# Substitutions in a minibinder against the ribonuclease P protein

The target was the protein component of ribonuclease P from Gammaproteobacteria.

Target sequence: MSAQDFGFPDLYRLRTPADYKNVFTDPVKSTDKFFTVLAISSSLPHPRLGLAIAKKAIRKAVARNRIKRAVRESFRLQRQQIVNIDIVVLARGDAANADAHILRKSLERHWLKLVDRCDSCS

Starting binder sequence: GSEEEKKKLKEFIEELKREAKKRGFKVEIEVYEDYVEITVEAKKGITDEEIFIMNMYLFGKTFEFLNKLQ

Predicted complex (target, then binder):
């Protein structure tokens, strides 16, 4: 049995813009210099959060851990106001050098923007 | 039920990591109830666009799998 028999798409074929659509269906996007944040409507009564960090972009473990904590904390404080959304946060390199309060304000703006835009989608 | 679901999740995560490794990515994936962390290390020559695609693939598959466990 091949890996494709378990429902995994063939990764070696993710080479065109059409392949991006097969991974995520029409996400709502919000970007600043610290984060790219994607949201997809969900039927769940609570949000789910994914955080992606590329070591190429953020090389120091201390910086990666600081970013992880800022994202977790911001999500924890705001999750009761966020419903019916799956969220992915991609950390950009400039986040490595930003103060925690700057990161928190950036994330709060993103949460509010995404909730507003996803509500209009339903 | 809960222990069987944790075992299935662990096996799923290991399979995802093997798939990513074939494409030149070493990945760490940690899954909690409503929170998933993915850290990627890409081989030399892999572009930022390819890293983005890999991240979207990994999150998409992980959230899809978690839906099936609920």
């Amino acid at each position: 049995m091949s890996a494709q028999d378990f429902g995994f798409p063939d990764l070696y074929r993710l080479r065109t813009p059409a392949d991006y659509k097969n991974v995520f269906t029409d996400p709502v996007k919000s970007t600043d210099k610290f984060f790219t944040v994607l949201a997809i409507s969900s039927s769940l009564p609570h949000p789910r959060l994914g955080l992606a960090i590329a070591k190429k972009a953020i090389r120091k473990a201390v910086a990666r851990n600081r970013i992880k904590r800022a994202v977790r904390e911001s999500f924890r404080l705001q999750r009761q106001q966020i419903v019916n959304i799956d969220i992915v946060v991609l950390a950009r390199g400039d986040a490595a050098n930003a103060d925690a309060h700057i990161l928190r304000k950036s994330l709060e703006r993103h949460w509010l923007k995404l909730v507003d835009r996803c509500d209009s989608c339903s | 039920g809960s222990e069987e679901e944790k075992k299935k999740l662990k096996e799923f995560i290991e399979e995802l990591k093997r798939e990513a490794k074939k494409r030149g990515f070493k990945v760490e994936i940690e899954v909690y109830e409503d929170y998933v962390e993915i850290t990627v290390e890409a081989k030399k020559g892999i572009t930022d666009e390819e890293i983005f695609i890999m991240n979207m693939y990994l999150f998409g598959k992980t959230f899809e799998f978690l839906n099936k466990l609920q």

Nothing here was measured at the bench: all structures and all effects on binding are a model's predictions.

## 1. Binder F63M

The first candidate carried F63M, in the binder's second helix, and its predicted effect was negative. The phenylalanine had rested against target R48 and D86, whereas methionine kept only R48. The binder shifted, gaining contacts near target P17 and K21 but losing others, including the salt bridge from its E41 to target K55. A flexible chain may brace this spot less well than a flat ring.

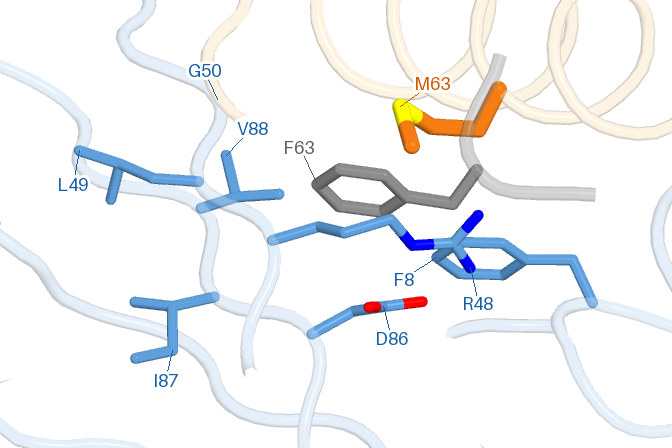
F63M beside target R48, L49 and D86, with the old side chain in gray, the new one in orange and target residues in blue. The close-ups each come from a single predicted structure, whose polar contacts are dashed; the text follows the consensus of the predictions, so the two can differ.

## 2. Binder F63Y

Placing tyrosine at the same position, F63Y, also had a negative predicted effect. It still touched target R48 and made a hydrogen bond to the backbone of target L49, but the D86 contact disappeared and the binder moved. Taken with methionine, this suggests that the site suits the particular shape of phenylalanine, and that a ring alone is not enough.

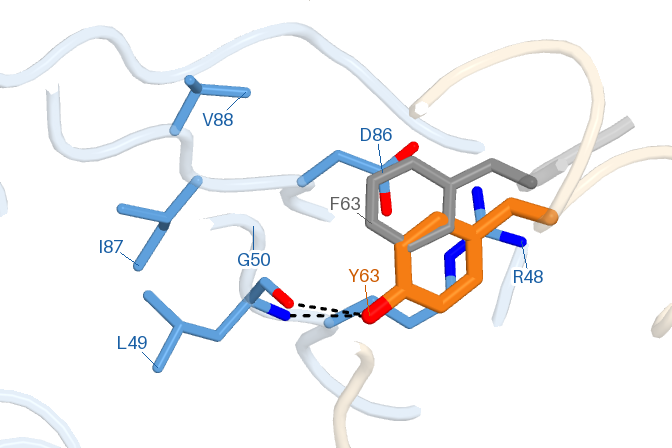
F63Y with target R48, L49 and D86.

## 3. Binder F52L

For F52L, earlier in the second helix, the predicted effect was negative. Phenylalanine had covered L38 and L90, hydrophobic residues on the target's strands. Leucine kept L90 but traded L38 for Y20, and binder V40 lost touch with target A54. The smaller side chain probably filled this patch less completely.

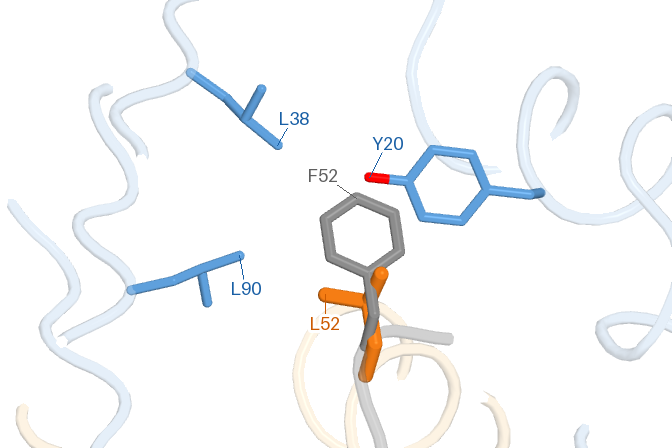
F52L among target Y20, L38 and L90.

## 4. Binder D34H

D34H, in the loop before the binder's second strand, made little predicted difference. Aspartate had formed a salt bridge with target R79. Histidine gave that up to lie against target H46 and hydrogen-bond with it, while the backbone hydrogen bonding to target L49 survived. The exchange seems to have been roughly even, and the starting sequence remained the working design.

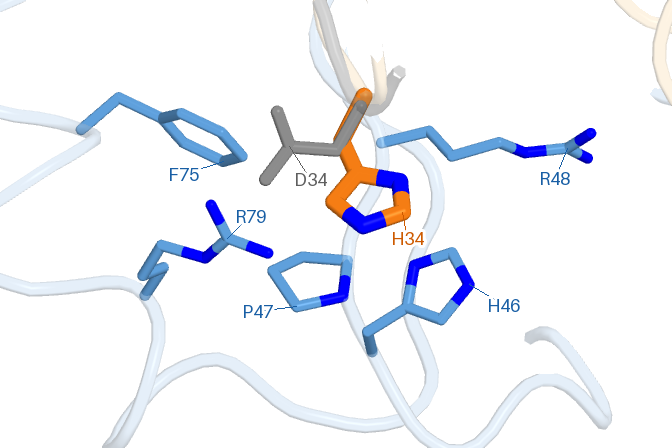
D34H near target H46, R48 and R79.

## 5. Binder E15V

The predicted effect of E15V, in the first helix, was neutral. Glutamate had only grazed target A3, and valine found no lasting partner. Elsewhere, binder Y57 picked up target F8 while binder V40 lost target A54. A position this peripheral probably had little to give or lose.

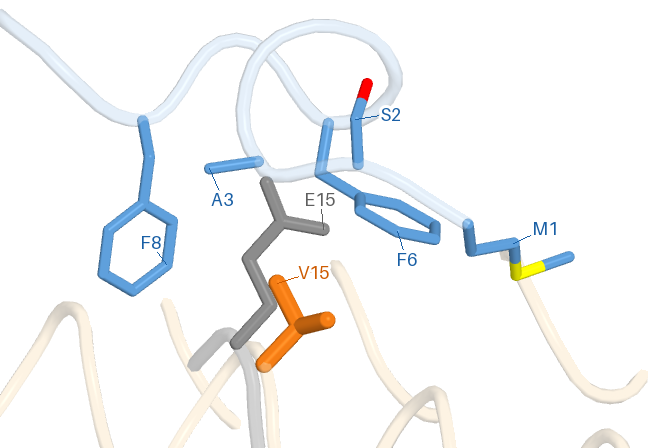
E15V near target A3, F6 and F8.

## 6. Binder E41Y

E41Y changed the far end of the second strand, with a negative predicted effect. Glutamate had both leaned on target K55 and paired with its positive charge. Tyrosine could lean on the lysine but could not form a salt bridge. The binder slid, and its T39 and V40 lost their packing against target K55 and A54, so the charge pair may have helped pin this end of the strand.

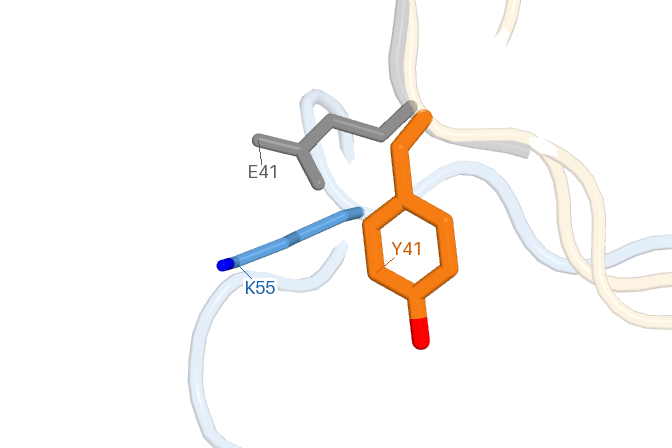
E41Y next to target K55.

## 7. Binder E19V

With E19V, in the first helix, the prediction was essentially unchanged. Valine settled against target L11, which glutamate had scarcely reached. A hydrophobic neighbor suits leucine, but valine is less comfortable in a helix, which might have offset the gain. The substitution was not kept.

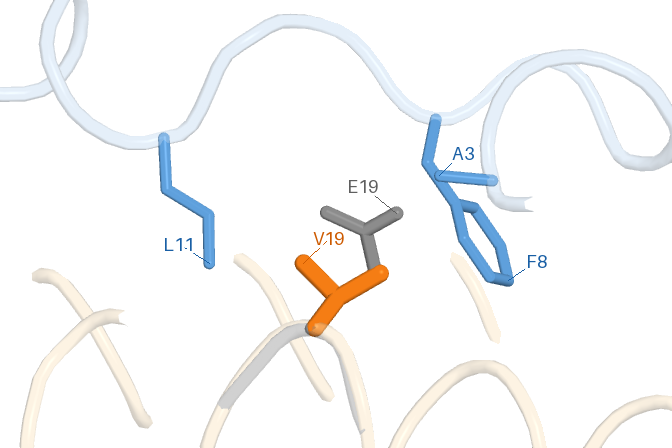
E19V with target A3, F8 and L11.

## 8. Binder F59Y

F59Y, in the middle of the second helix, had a strongly negative predicted effect. Phenylalanine had lain across target G50, L51, A52 and V88, a nonpolar stretch of sheet where glycine and alanine leave room for a ring. The candidate could not be placed on the target with confidence, so its contacts are unknown. Plausibly, the added hydroxyl had neither space nor a hydrogen-bonding partner there.

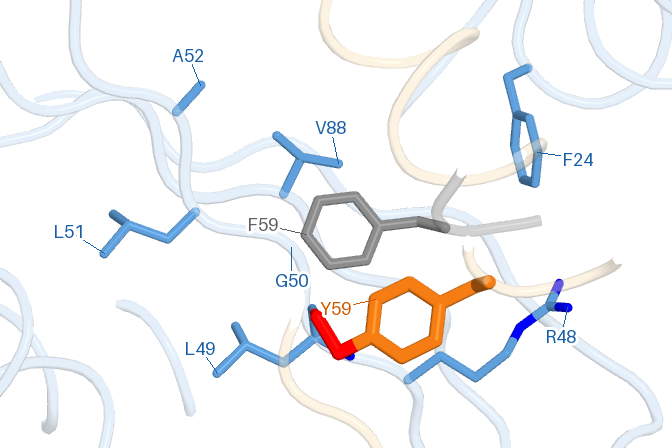
F59Y by target G50, L51, A52 and V88.

## 9. Binder V40I

The predicted effect of V40I, in the second strand, was positive. Like valine, isoleucine made backbone hydrogen bonds to target I53 and K55 and nestled against A54. Since the partners were identical, the contacts do not explain the gain. Both residues are branched near the backbone and favor strands, and the extra carbon may simply have made a snugger fit. This candidate became the working design.

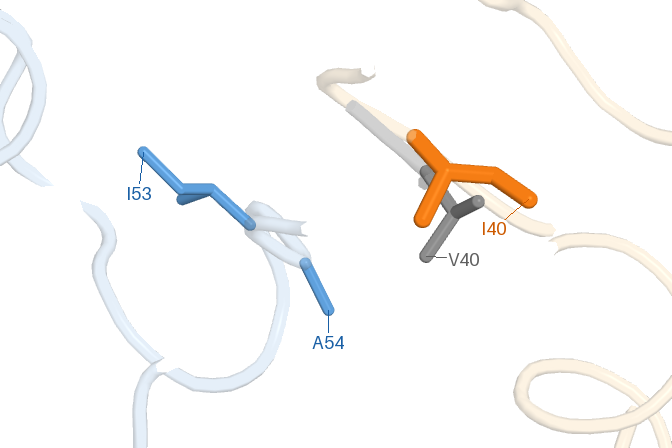
V40I against target I53 and A54.

## 10. Binder T39V

Next door on the strand, T39V had a positive predicted effect. Threonine had touched target K55, and valine reached both K55 and R64. Replacing a hydroxyl with a methyl preserves the shape while offering a more hydrophobic surface, which may suit the long carbon stems of lysine and arginine. Although binder F63 lost a backbone hydrogen bond to target R48 and its contact with D86, V39 joined I40 in the working design.

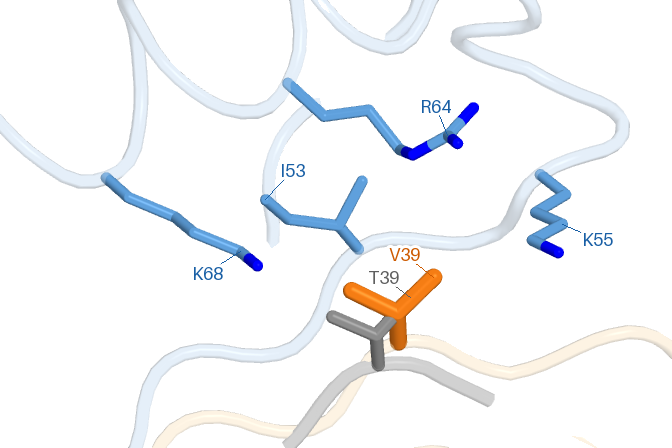
T39V among target I53, K55, R64 and K68.

## 11. Binder K61D

Reversing a charge in the second helix with K61D produced a strongly negative predicted effect. Lysine had stretched along the ring of target Y12. No reliable arrangement of the complex emerged with aspartate, so any explanation is tentative. Aspartate lacks the long stem that can lie on an aromatic ring, and it tends to weaken a helix when placed in the middle.

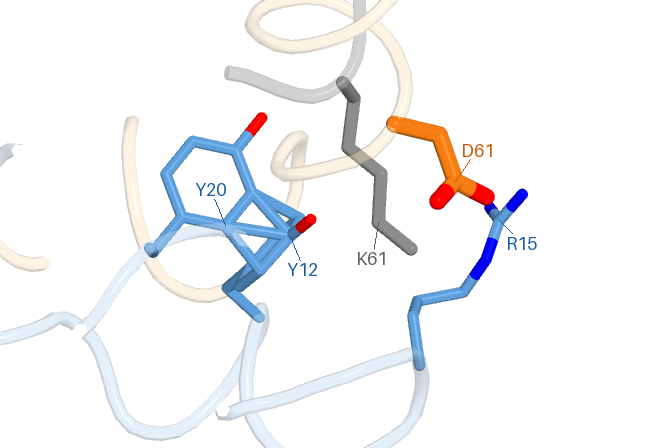
K61D, with the variant laid onto the earlier design's pose, near target Y12, R15 and Y20.

## 12. Binder R23F

R23F, in the first helix, came out negative in the prediction. Arginine had packed against target L11, while phenylalanine merely brushed target F8. The binder shifted, with its F63 regaining the backbone hydrogen bond to target R48 and its E37 losing target L51. The rigid ring apparently could not reproduce the reach of the flexible arginine.

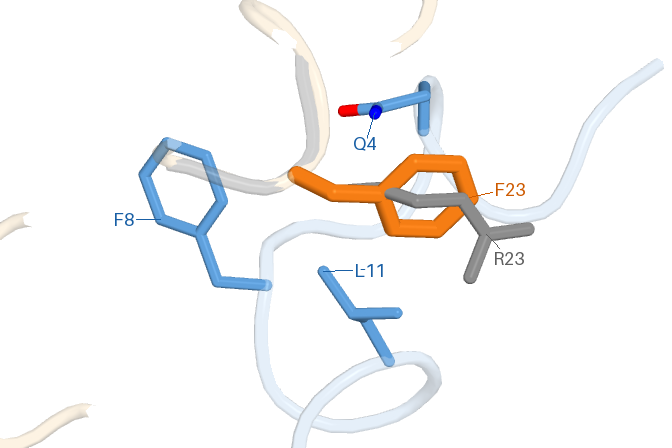
R23F, with the old binder laid onto the new pose, near target Q4, F8 and L11.

## 13. Binder F63M

F63M was tried again, now alongside V39 and I40, and the predicted effect was strongly negative. Phenylalanine here touched target R48 and L49, but methionine held only R48. As the binder moved, its E37 and F59 both lost target L51 and its Y35 lost V71. New contacts, including a salt bridge from binder E37 to target K68, evidently did not compensate. Phenylalanine again seemed to help seat the binder on the target's sheet.

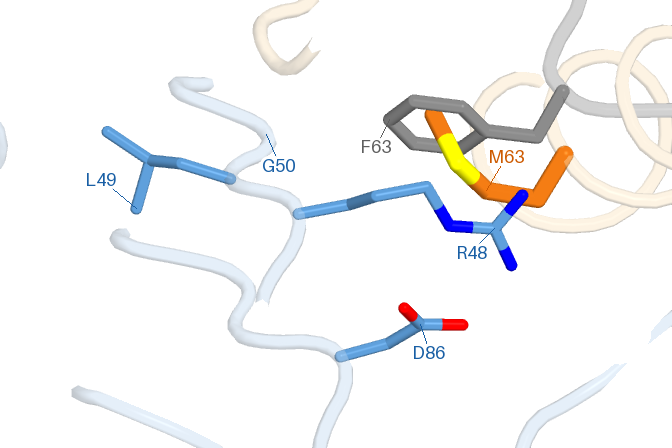
F63M with target R48, L49, G50 and D86.

## 14. Binder I53K

I53K, in the second helix, left the prediction about where it was. In the working design isoleucine touched target P9, and lysine had no persistent partner. Losing that contact at so little cost suggests that it contributed little. Isoleucine stayed.

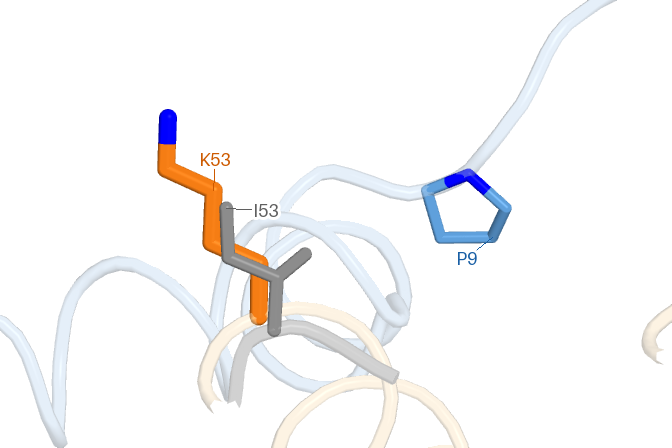
I53K near target P9.

## 15. Binder K68R

Near the end of the second helix, K68R had no appreciable predicted effect. Neither lysine nor arginine engaged the target consistently. The substitution preserved a long, positively charged side chain outside the interface, so a neutral result was unsurprising.

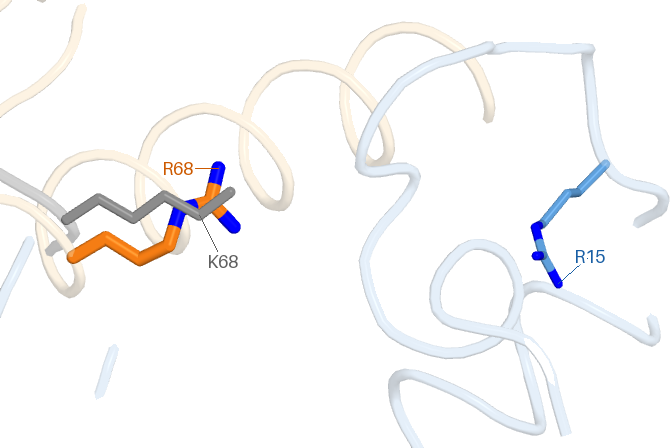
Binder K68R with target R15.

## 16. Binder E28Y

For E28Y, in the first strand, the predicted effect was negative. Glutamate had formed a salt bridge with target K55, which tyrosine replaced with a hydrogen bond and packing. The binder shifted, gaining some polar contacts while its Y35 and E37 lost target V71 and L51. As at binder position 41, K55 appeared to prefer an acidic partner to a neutral ring.

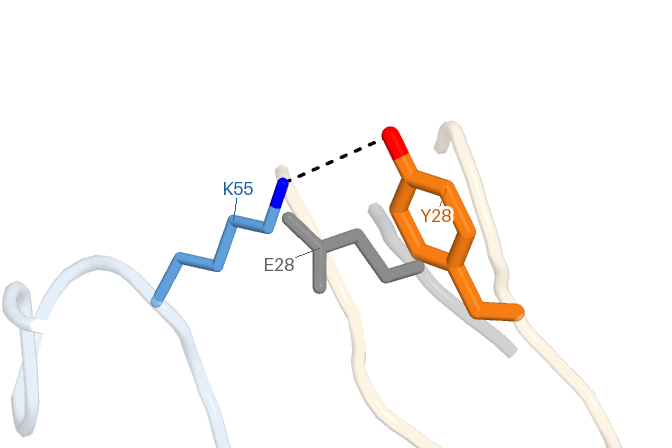
E28Y next to target K55.

## 17. Binder D34H

D34H returned on the design carrying V39 and I40, and the predicted effect was positive. Histidine again surrendered the salt bridge to target R79, kept the backbone pairing with L49, and added H46 to the existing packing against R48. Elsewhere, binder Y35 gained target F75, and binder R23 and I53 both gained P17. Those wider gains may explain why a previously neutral substitution helped in this setting. It was carried forward.

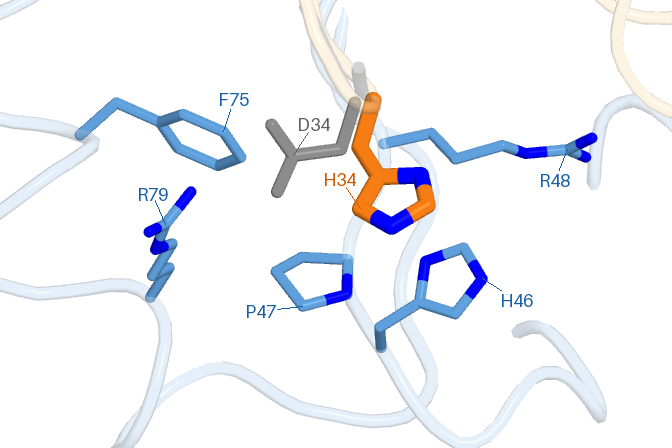
D34H among target H46, R48, F75 and R79.

## The final design

The best design overall combined D34H, T39V and V40I, and its predicted binding was far better than that of the starting design, with a confidently modelled interface.

Final binder sequence: GSEEEKKKLKEFIEELKREAKKRGFKVEIEVYEHYVEIVIEAKKGITDEEIFIMNMYLFGKTFEFLNKLQ

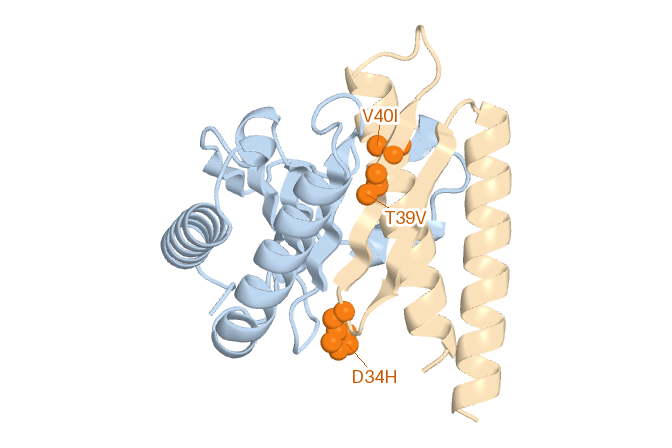
The final complex, with the target in pale blue, the binder in pale orange and the side chains changed by D34H, T39V and V40I as orange spheres.

## What this target wants from a binder

The predictions favor a binder that pairs a strand with the target's sheet. Binder positions 34, 36, 38 and 40 supplied backbone hydrogen bonds along target L49, L51, I53 and K55. Branched hydrophobic residues suited this strand, with valine preferred at 39 and isoleucine at 40. Histidine at 34 helped only once those were present. Binder Y35 and E37 also engaged the target helix bearing R72, although neither was varied.

The binder's second helix covered the neighboring hydrophobic surface. The predictions favor phenylalanine at 52, against target L38 and L90; at 59, over G50, A52 and V88; and at 63, beside R48 and L49. They also favor glutamates at binder positions 28 and 41 to pair with target K55, and long side chains such as the original R23 and K61. Binder positions 15, 19, 53 and 68 tolerated the substitutions tried.

The changes to avoid, by these predictions, are adding a hydroxyl to the binder's F59 or F63, swapping F52 or F63 for a nonaromatic residue, replacing either acid facing target K55 with tyrosine, and placing phenylalanine at binder position 23 or aspartate at 61.